The target was the phospholipid transport system transporter-binding protein from Chitinivorax.

Target sequence: MRISLSGNLTYREAAKVLEQVTEQLTTPETVLDMQAVGDVDSSVIALLLAWMRRANERSIILRCERAPDNVLSLAALYGTESLLPLTGRHE

Starting nanobody, numbered sequentially along the chain: QVQLQESGGGLEQAGDSLRLSCAASGLTSDNYIVGWFRQAPGKEREFVAYIHWRTGSTYYTNSVKGRFTISRDNAKNTVYLQMNSLKPEDTAVYYCARDSGGVFNIDNQKNDYWGQGTQVTVSS

Structure prediction before any mutation:
């Protein structure tokens, strides 16, 4: 399954986007395409962690592809890179 | 209200090219995704390509990579599917679709609107 995300992933959008993606975590493998994500704040890290938890509960392999630099920078800033499925250079 | 209308389908020979258009009305500068899907006789509808309207970001199913190109013309509110090196297995009704929520699932479309479809037939 492939889900494309677009727009901003900030505090204002977080609850809606959380629900929309979580409802669609239904197949054994899901890829989030993040290339079209715009502005972010710390909410993007909270969203990714929540989705990882839900995917694990449902036995779903969740990966992100094409995460933009602002998302990668926040993951690095918070020391969460190893907890998040953001490493697009490695499968 | 958003309406989508496909056009440009026809009968082609293998190896030929064809360009489909998806004209949209009621579109704004909103952040949305437009996709092309196709359905061959007796088969399930399958994803072909999508484009993000604002950024131009694209994605293609493996069977059309390198042969098909999705693009958009903001001035005309139109999305195109350029189909090169056509094969008989590309024969299908082609549909365009869009979402309005910034979340587009290629396997489970919660799209607000679908077009009527345009027939593409490729003979060997």
């Amino acid at each position: 399954m492939r889900i494309s995300l677009s727009g901003n992933l900030t505090y204002r959008e977080a609850a809606k986007v959380l629900e929309q993606v979580t409802e669609q975590l239904t197949t054994p493998e899901t890829v989030l395409d993040m290339q079209a994500v715009g502005d972010v704040d710390s909410s993007v890290i909270a969203l990714l962690l929540a989705w990882m938890r839900r995917a694990n509960e449902r036995s779903i392999i969740l990966r992100c592809e094409r995460a933009p630099d602002n998302v990668l920078s926040l993951a690095a800033l918070y020391g969460t890179e190893s907890l998040l499925p953001l490493t697009g250079r490695h499968e | 209200q958003v309406q989508l209308q496909e056009s440009g389908g026809g009968l082609e020979q293998a190896g030929d090219s064809l360009r489909l258009s998806c004209a949209a009305s009621g579109l704004t500068s909103d952040n949305y995704i437009v996709g092309w899907f196709r359905q061959a006789p007796g088969k399930e509808r399958e994803f072909v390509a999508y484009i993000h309207w604002r950024t131009g970001s694209t994605y293609y199913t493996n069977s059309v990579k390198g042969r098909f190109t999705i693009s958009r013309d903001n001035a005309k509110n139109t999305v195109y599917l350029q189909m090169n090196s056509l094969k008989p297995e590309d024969t299908a009704v082609y549909y365009c679709a869009r979402d309005s929520g910034g979340v587009f699932n290629i396997d489970n479309q919660k799209n607000d609107y679908w077009g009527q479809g345009t027939q593409v037939t490729v003979s060997s």

All structures and binding outcomes here came from computational prediction, not from measurement.

## Trial 1: G102V and I106L

In this binder, G102V and I106L together were predicted to reduce binding. Both positions lay in CDR3, where G102 had formed a backbone-to-backbone hydrogen bond with target S6, and I106 had done the same with target R2 while packing against it. The variant could not be placed reliably on the target. Valine may have restricted a backbone that needed glycine's freedom, but the two replacements could not be judged separately.

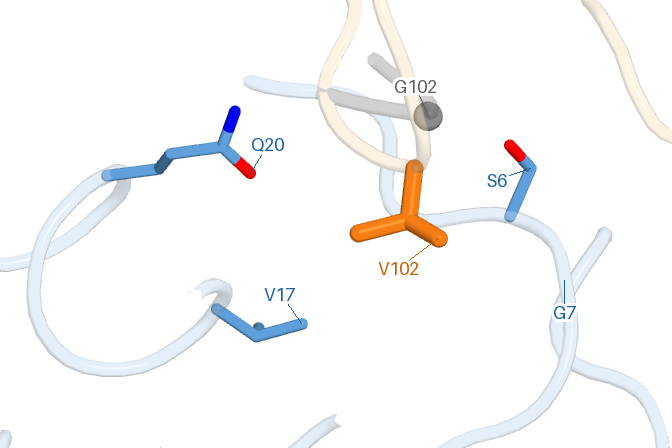
G102V near target S6, G7, V17 and Q20, with the old side chain in gray, the new one in orange and target residues in blue. Here and below, any dashes link polar atoms that lie close in one sampled model; the discussion ignores those that don't recur across predictions.

## Trial 2: D107T

Next came D107T, in CDR3. Relative to the baseline, predicted affinity fell sharply. D107 had only grazed target M1 and R2, yet with threonine no dependable binding pose emerged. Such light contact did not explain the loss, though the aspartate may have helped to shape the loop.

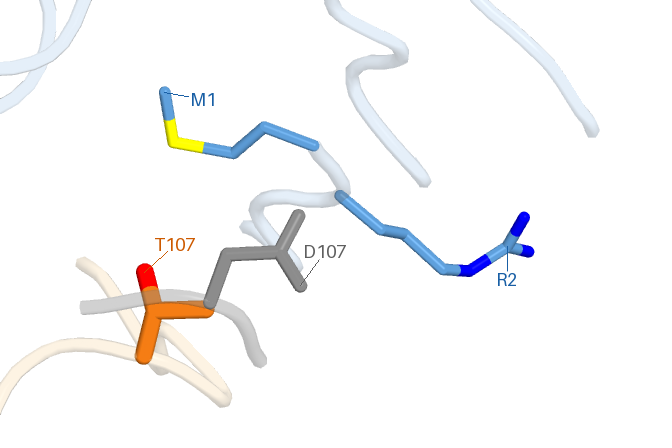
D107T beside target M1 and R2.

## Trial 3: Y59L and D107P

With Y59L and D107P, the binder was expected to grip the target far more loosely than the baseline. Y59 in CDR2 had rested against target R2, and D107 had brushed M1 and R2. The new complex was too uncertain to interpret. Leucine lacks the flat ring that suits an arginine, but replacing D107 had already been costly by itself, so the part played by Y59L remained unknown.

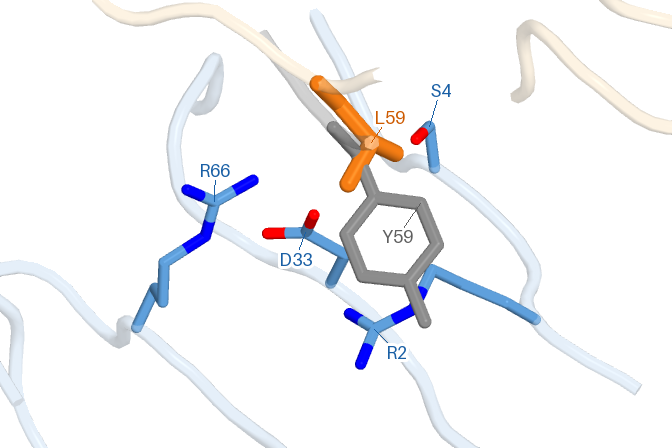
Y59L with target R2, S4, D33 and R66.

## Trial 4: Y50Q and G102E

Given Y50Q and G102E, the model expected greatly diminished binding. Y50 in CDR2 had hydrogen-bonded to target R2 and D33 and packed against S4, while G102 had paired with the backbone of target S6. No convincing pose remained. Glutamine can form hydrogen bonds but lacks tyrosine's reach and rigidity, and glutamate added bulk and charge where there had been no side chain. Either could have been responsible.

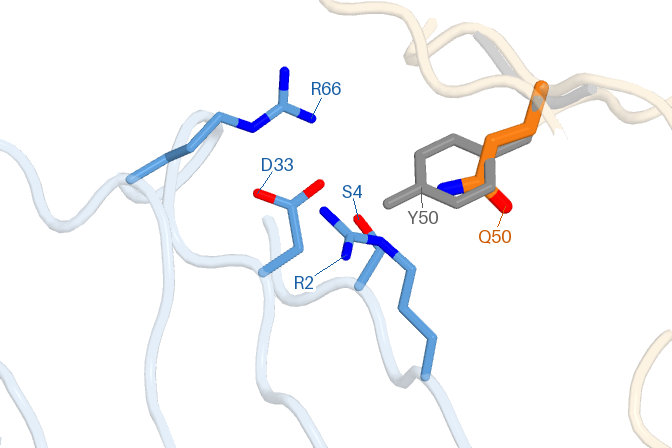
Y50Q near target R2, S4, D33 and R66, with the variant laid onto the earlier design's pose.

## Trial 5: I33F and F104I

The I33F and F104I variant's predicted engagement with the target faded markedly. I33 in CDR1 had packed against target S4, and F104 in CDR3 had made a backbone hydrogen bond with that same strand residue. The variant found no trustworthy fit. Both replacements kept hydrophobic character, which suggested that shape mattered at one or both positions.

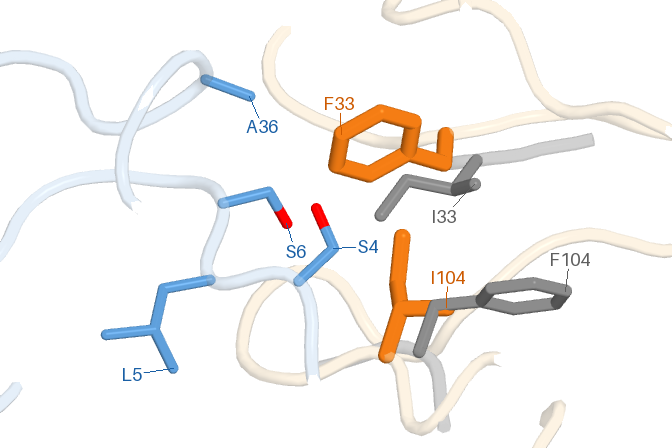
F104I and I33F around target S4, L5, S6 and A36.

## Trial 6: N105S and K110F

In this binder, the CDR3 replacements N105S and K110F gave a large predicted boost to binding. N105 had packed against target M1, I3 and Q24 and hydrogen-bonded to Q24. The smaller serine kept only the hydrogen bond. K110 had formed a salt bridge with target E23, whereas F110 lay against M1 and Q24.

Nearby, binder Y50 gained packing against target R2, and binder H52 gave up its contact with target S6 while gaining a hydrogen bond to S4 and packing against Q35. A ring covering methionine may have been worth more than a surface salt bridge, with serine making room, although neither replacement was tested alone. Both were carried into the new baseline.

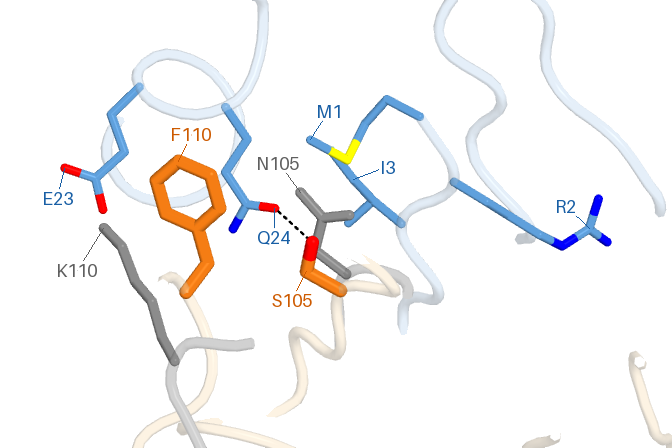
N105S and K110F with target M1, R2, I3, E23 and Q24.

## Trial 7: N31R

N31R followed, in CDR1. Compared with the baseline, the binder's computed affinity was lowered. Like the asparagine, the arginine hydrogen-bonded through its backbone to target S6 and packed against G7, so the longer, charged side chain added no contact. Elsewhere, binder H52 lost its packing against target Q35, a small shift that did not clearly account for the decline.

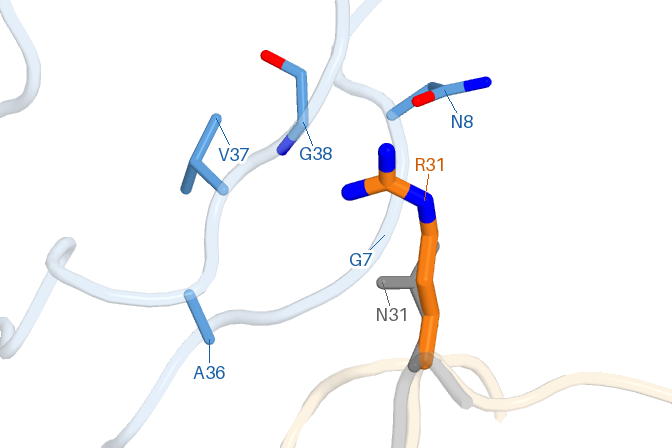
N31R near target G7, N8, A36, V37 and G38.

## Trial 8: G102S and I106L

Once G102S and I106L were made, the predicted grip was much looser than the baseline's. G102 had bonded to the backbone of target S6, and I106 to that of target R2 while packing against M1 and R2. The model could no longer settle on a pose. Even serine may have been too much for the glycine site, but I106L was again present and could have contributed.

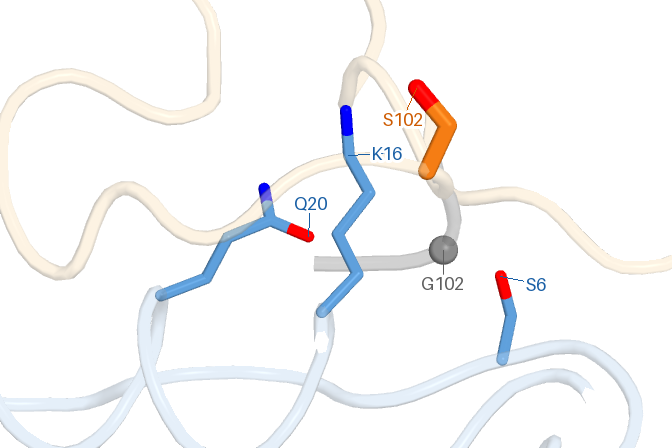
G102S near target S6, K16 and Q20, with the variant superimposed on the earlier design's pose.

## Trial 9: R54M and G101L

Given R54M and G101L, expected binding was strongly diminished. R54 in CDR2 had just reached target G38, and methionine made no lasting contact with the target. G101 in CDR3 had skimmed target Q20, whereas leucine packed against K16. The added contact was evidently not enough. Losing glycine's flexibility or arginine's polar tip might have mattered, but the contacts offered no clear answer.

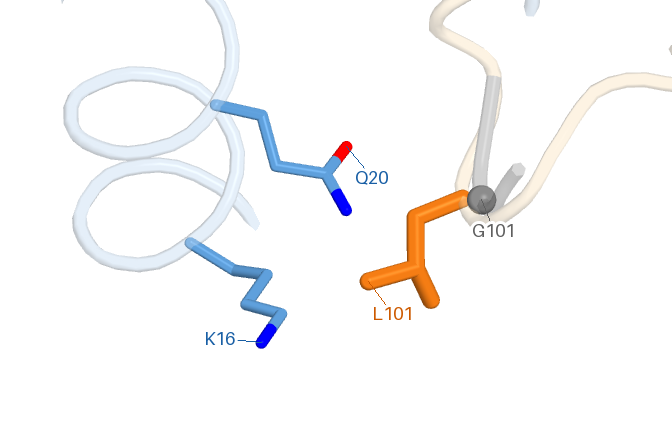
G101L beside target K16 and Q20.

## Trial 10: Y50M and R54F

The Y50M and R54F variant's engagement with the target was predicted to weaken greatly. Binder Y50 had hydrogen-bonded to target R2 and D33 and packed against R2 and S4, while binder R54 had only a glancing contact with target G38. No reliable complex was obtained. Methionine cannot supply tyrosine's hydroxyl, a plausible cause, though an effect of R54F could not be excluded.

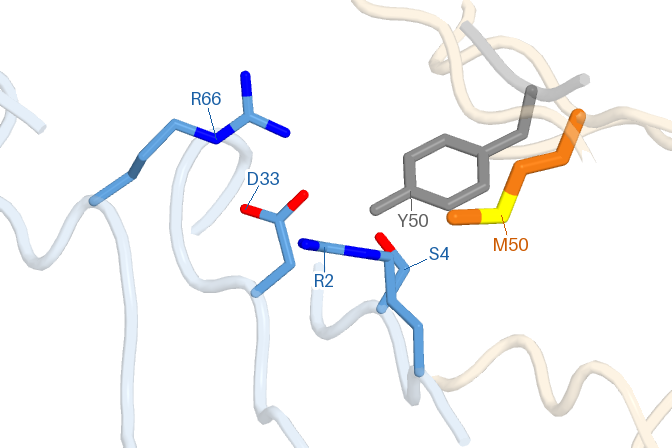
Y50M among target R2, S4, D33 and R66.

## Trial 11: Y50R

In this binder, Y50R severely reduced predicted binding. The tyrosine had bridged target R2 and D33, and with arginine the binding arrangement became uncertain. Arginine might have paired with D33, but it would also have put positive charge next to R2. This lone replacement showed that position 50 mattered in itself. Together with the glutamine and methionine variants, it suggested a need for both tyrosine's ring and its hydroxyl.

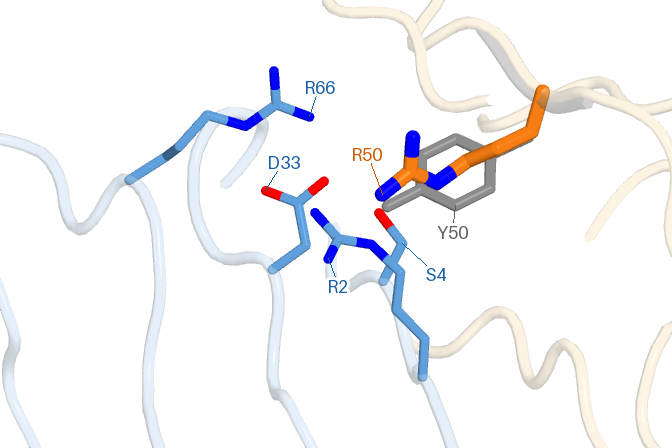
Y50R near target R2, S4, D33 and R66, with the variant overlaid on the earlier design's pose.

## Trial 12: I106D

Then came I106D, in CDR3. Relative to the baseline, predicted affinity was raised. Aspartate kept isoleucine's packing against target M1 and R2 and its backbone pairing with R2, and added a side-chain hydrogen bond to the R2 backbone. That bond probably helped secure the end of the target strand, something neither isoleucine nor leucine could offer.

Binder H52 lost its packing against target Q35, as it had with N31R, so that contact appeared dispensable. I106D joined N105S and K110F in the baseline.

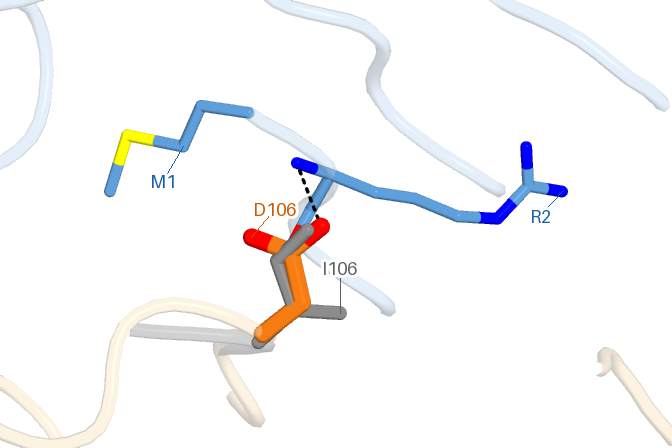
I106D against target M1 and R2.

## Trial 13: S57N

With S57N, the binder was expected to hold the target far less tightly than the baseline. S57 in CDR2 had packed against target Q35 and hydrogen-bonded to R66, and asparagine retained only the packing. Binder T58 also lost its backbone bond to target R66, while binder N31 traded its bond with target S6 for one to the G7 backbone. Serine's short hydroxyl side chain seemed to suit R66 in a way the larger amide did not.

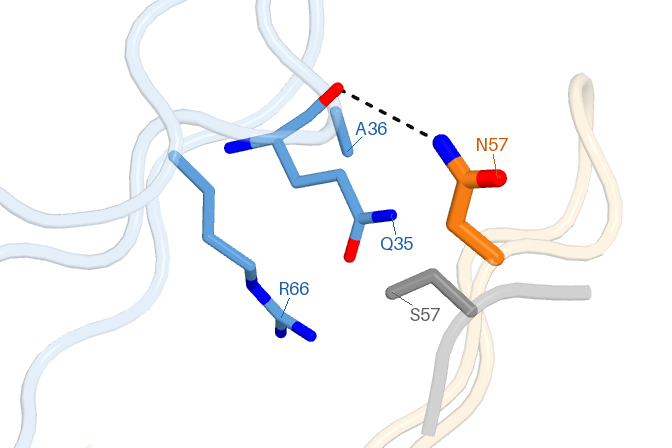
S57N with target Q35, A36 and R66.

## Trial 14: T58E and F110H

Given T58E and F110H, the model expected much poorer binding. In CDR2, E58 kept threonine's backbone hydrogen bond to target R66 but gained no salt bridge. In CDR3, H110 still touched target Q24 but lost phenylalanine's contact with M1. Binder N31 also lost its contacts with target S6 and G7. The result was consistent with M1 favoring a nonpolar ring, although T58E may have shared the cost.

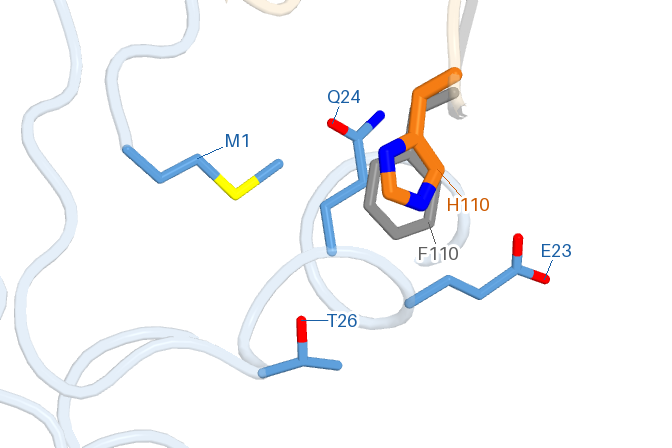
F110H near target M1, E23, Q24 and T26.

## Trial 15: S57A and G102D

The S57A and G102D variant's predicted engagement dropped steeply. Binder S57 had contacted target Q35 and R66, and binder G102 had paired with the backbone of target S6. The variant had no well-defined position on the target. Alanine removed the hydroxyl that had bonded to R66, and aspartate introduced charge at the glycine site, so both were plausible causes.

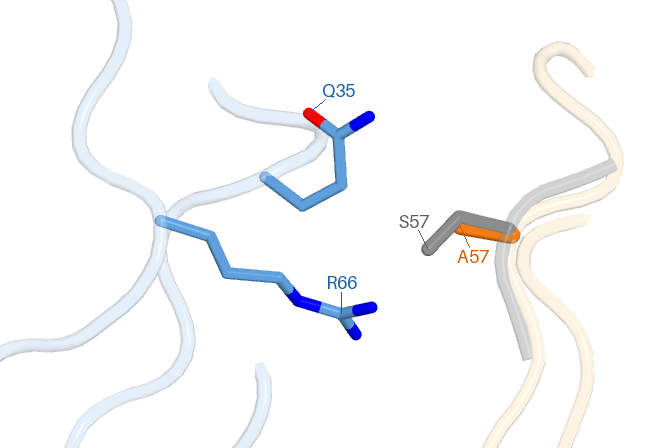
S57A near target Q35 and R66, with the variant laid onto the earlier design's pose.

## Trial 16: G102P and D107Y

In this binder, G102P and D107Y were predicted to reduce binding drastically. G102 had supplied the backbone bond to target S6, and D107 had packed against target M1. No credible pose was found. Proline restricts the backbone and has no amide hydrogen to donate, while tyrosine replaced an aspartate that had already proved sensitive. Their effects could not be separated.

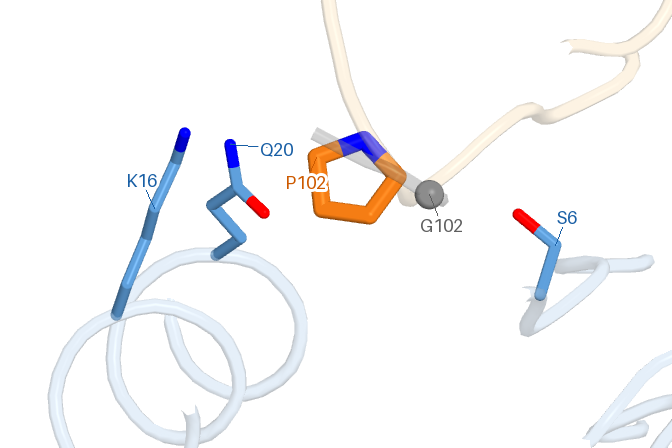
G102P near target S6, K16 and Q20.

## What the target favored

The best design overall came from trial 12 and carried N105S, I106D and K110F. Its complex was modelled with confidence, and its predicted binding was far better than the starting nanobody's.

Final sequence: QVQLQESGGGLEQAGDSLRLSCAASGLTSDNYIVGWFRQAPGKEREFVAYIHWRTGSTYYTNSVKGRFTISRDNAKNTVYLQMNSLKPEDTAVYYCARDSGGVFSDDNQFNDYWGQGTQVTVSS

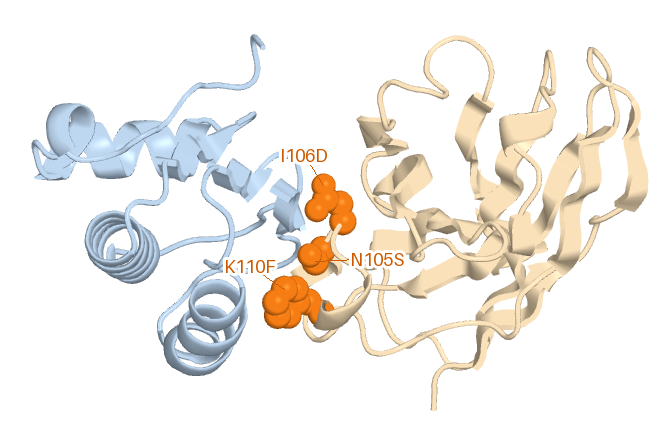
The whole final complex, with the target in pale blue, the binder in pale orange and side chains that differ from the start as orange spheres.

The predictions favored a CDR3 that paired backbone to backbone with the target's first strand and the loop just after it: binder G102 with target S6, F104 with S4, and D106 with R2. Between those bonds, binder V103 packed against target L5, Q20 and V21. Aspartate at 106 added a side-chain bond to the target backbone. A small polar residue at 105 and a nonpolar aromatic at 110 were favored as a pair, with the serine bonding to target Q24 and the phenylalanine covering M1 and Q24.

In CDR2, the predictions favored tyrosine at 50 to bridge target R2 and D33, and serine at 57 to reach target R66. They also argued for keeping binder D107 despite its light contact, and against arginine at binder position 31. Glycine looked safest at binder position 102, since every variant that changed it fared worse, although each also carried another replacement. The things to avoid were losing the hydroxyls at 50 and 57 and adding side chains likely to disturb CDR3's backbone pairing with the target.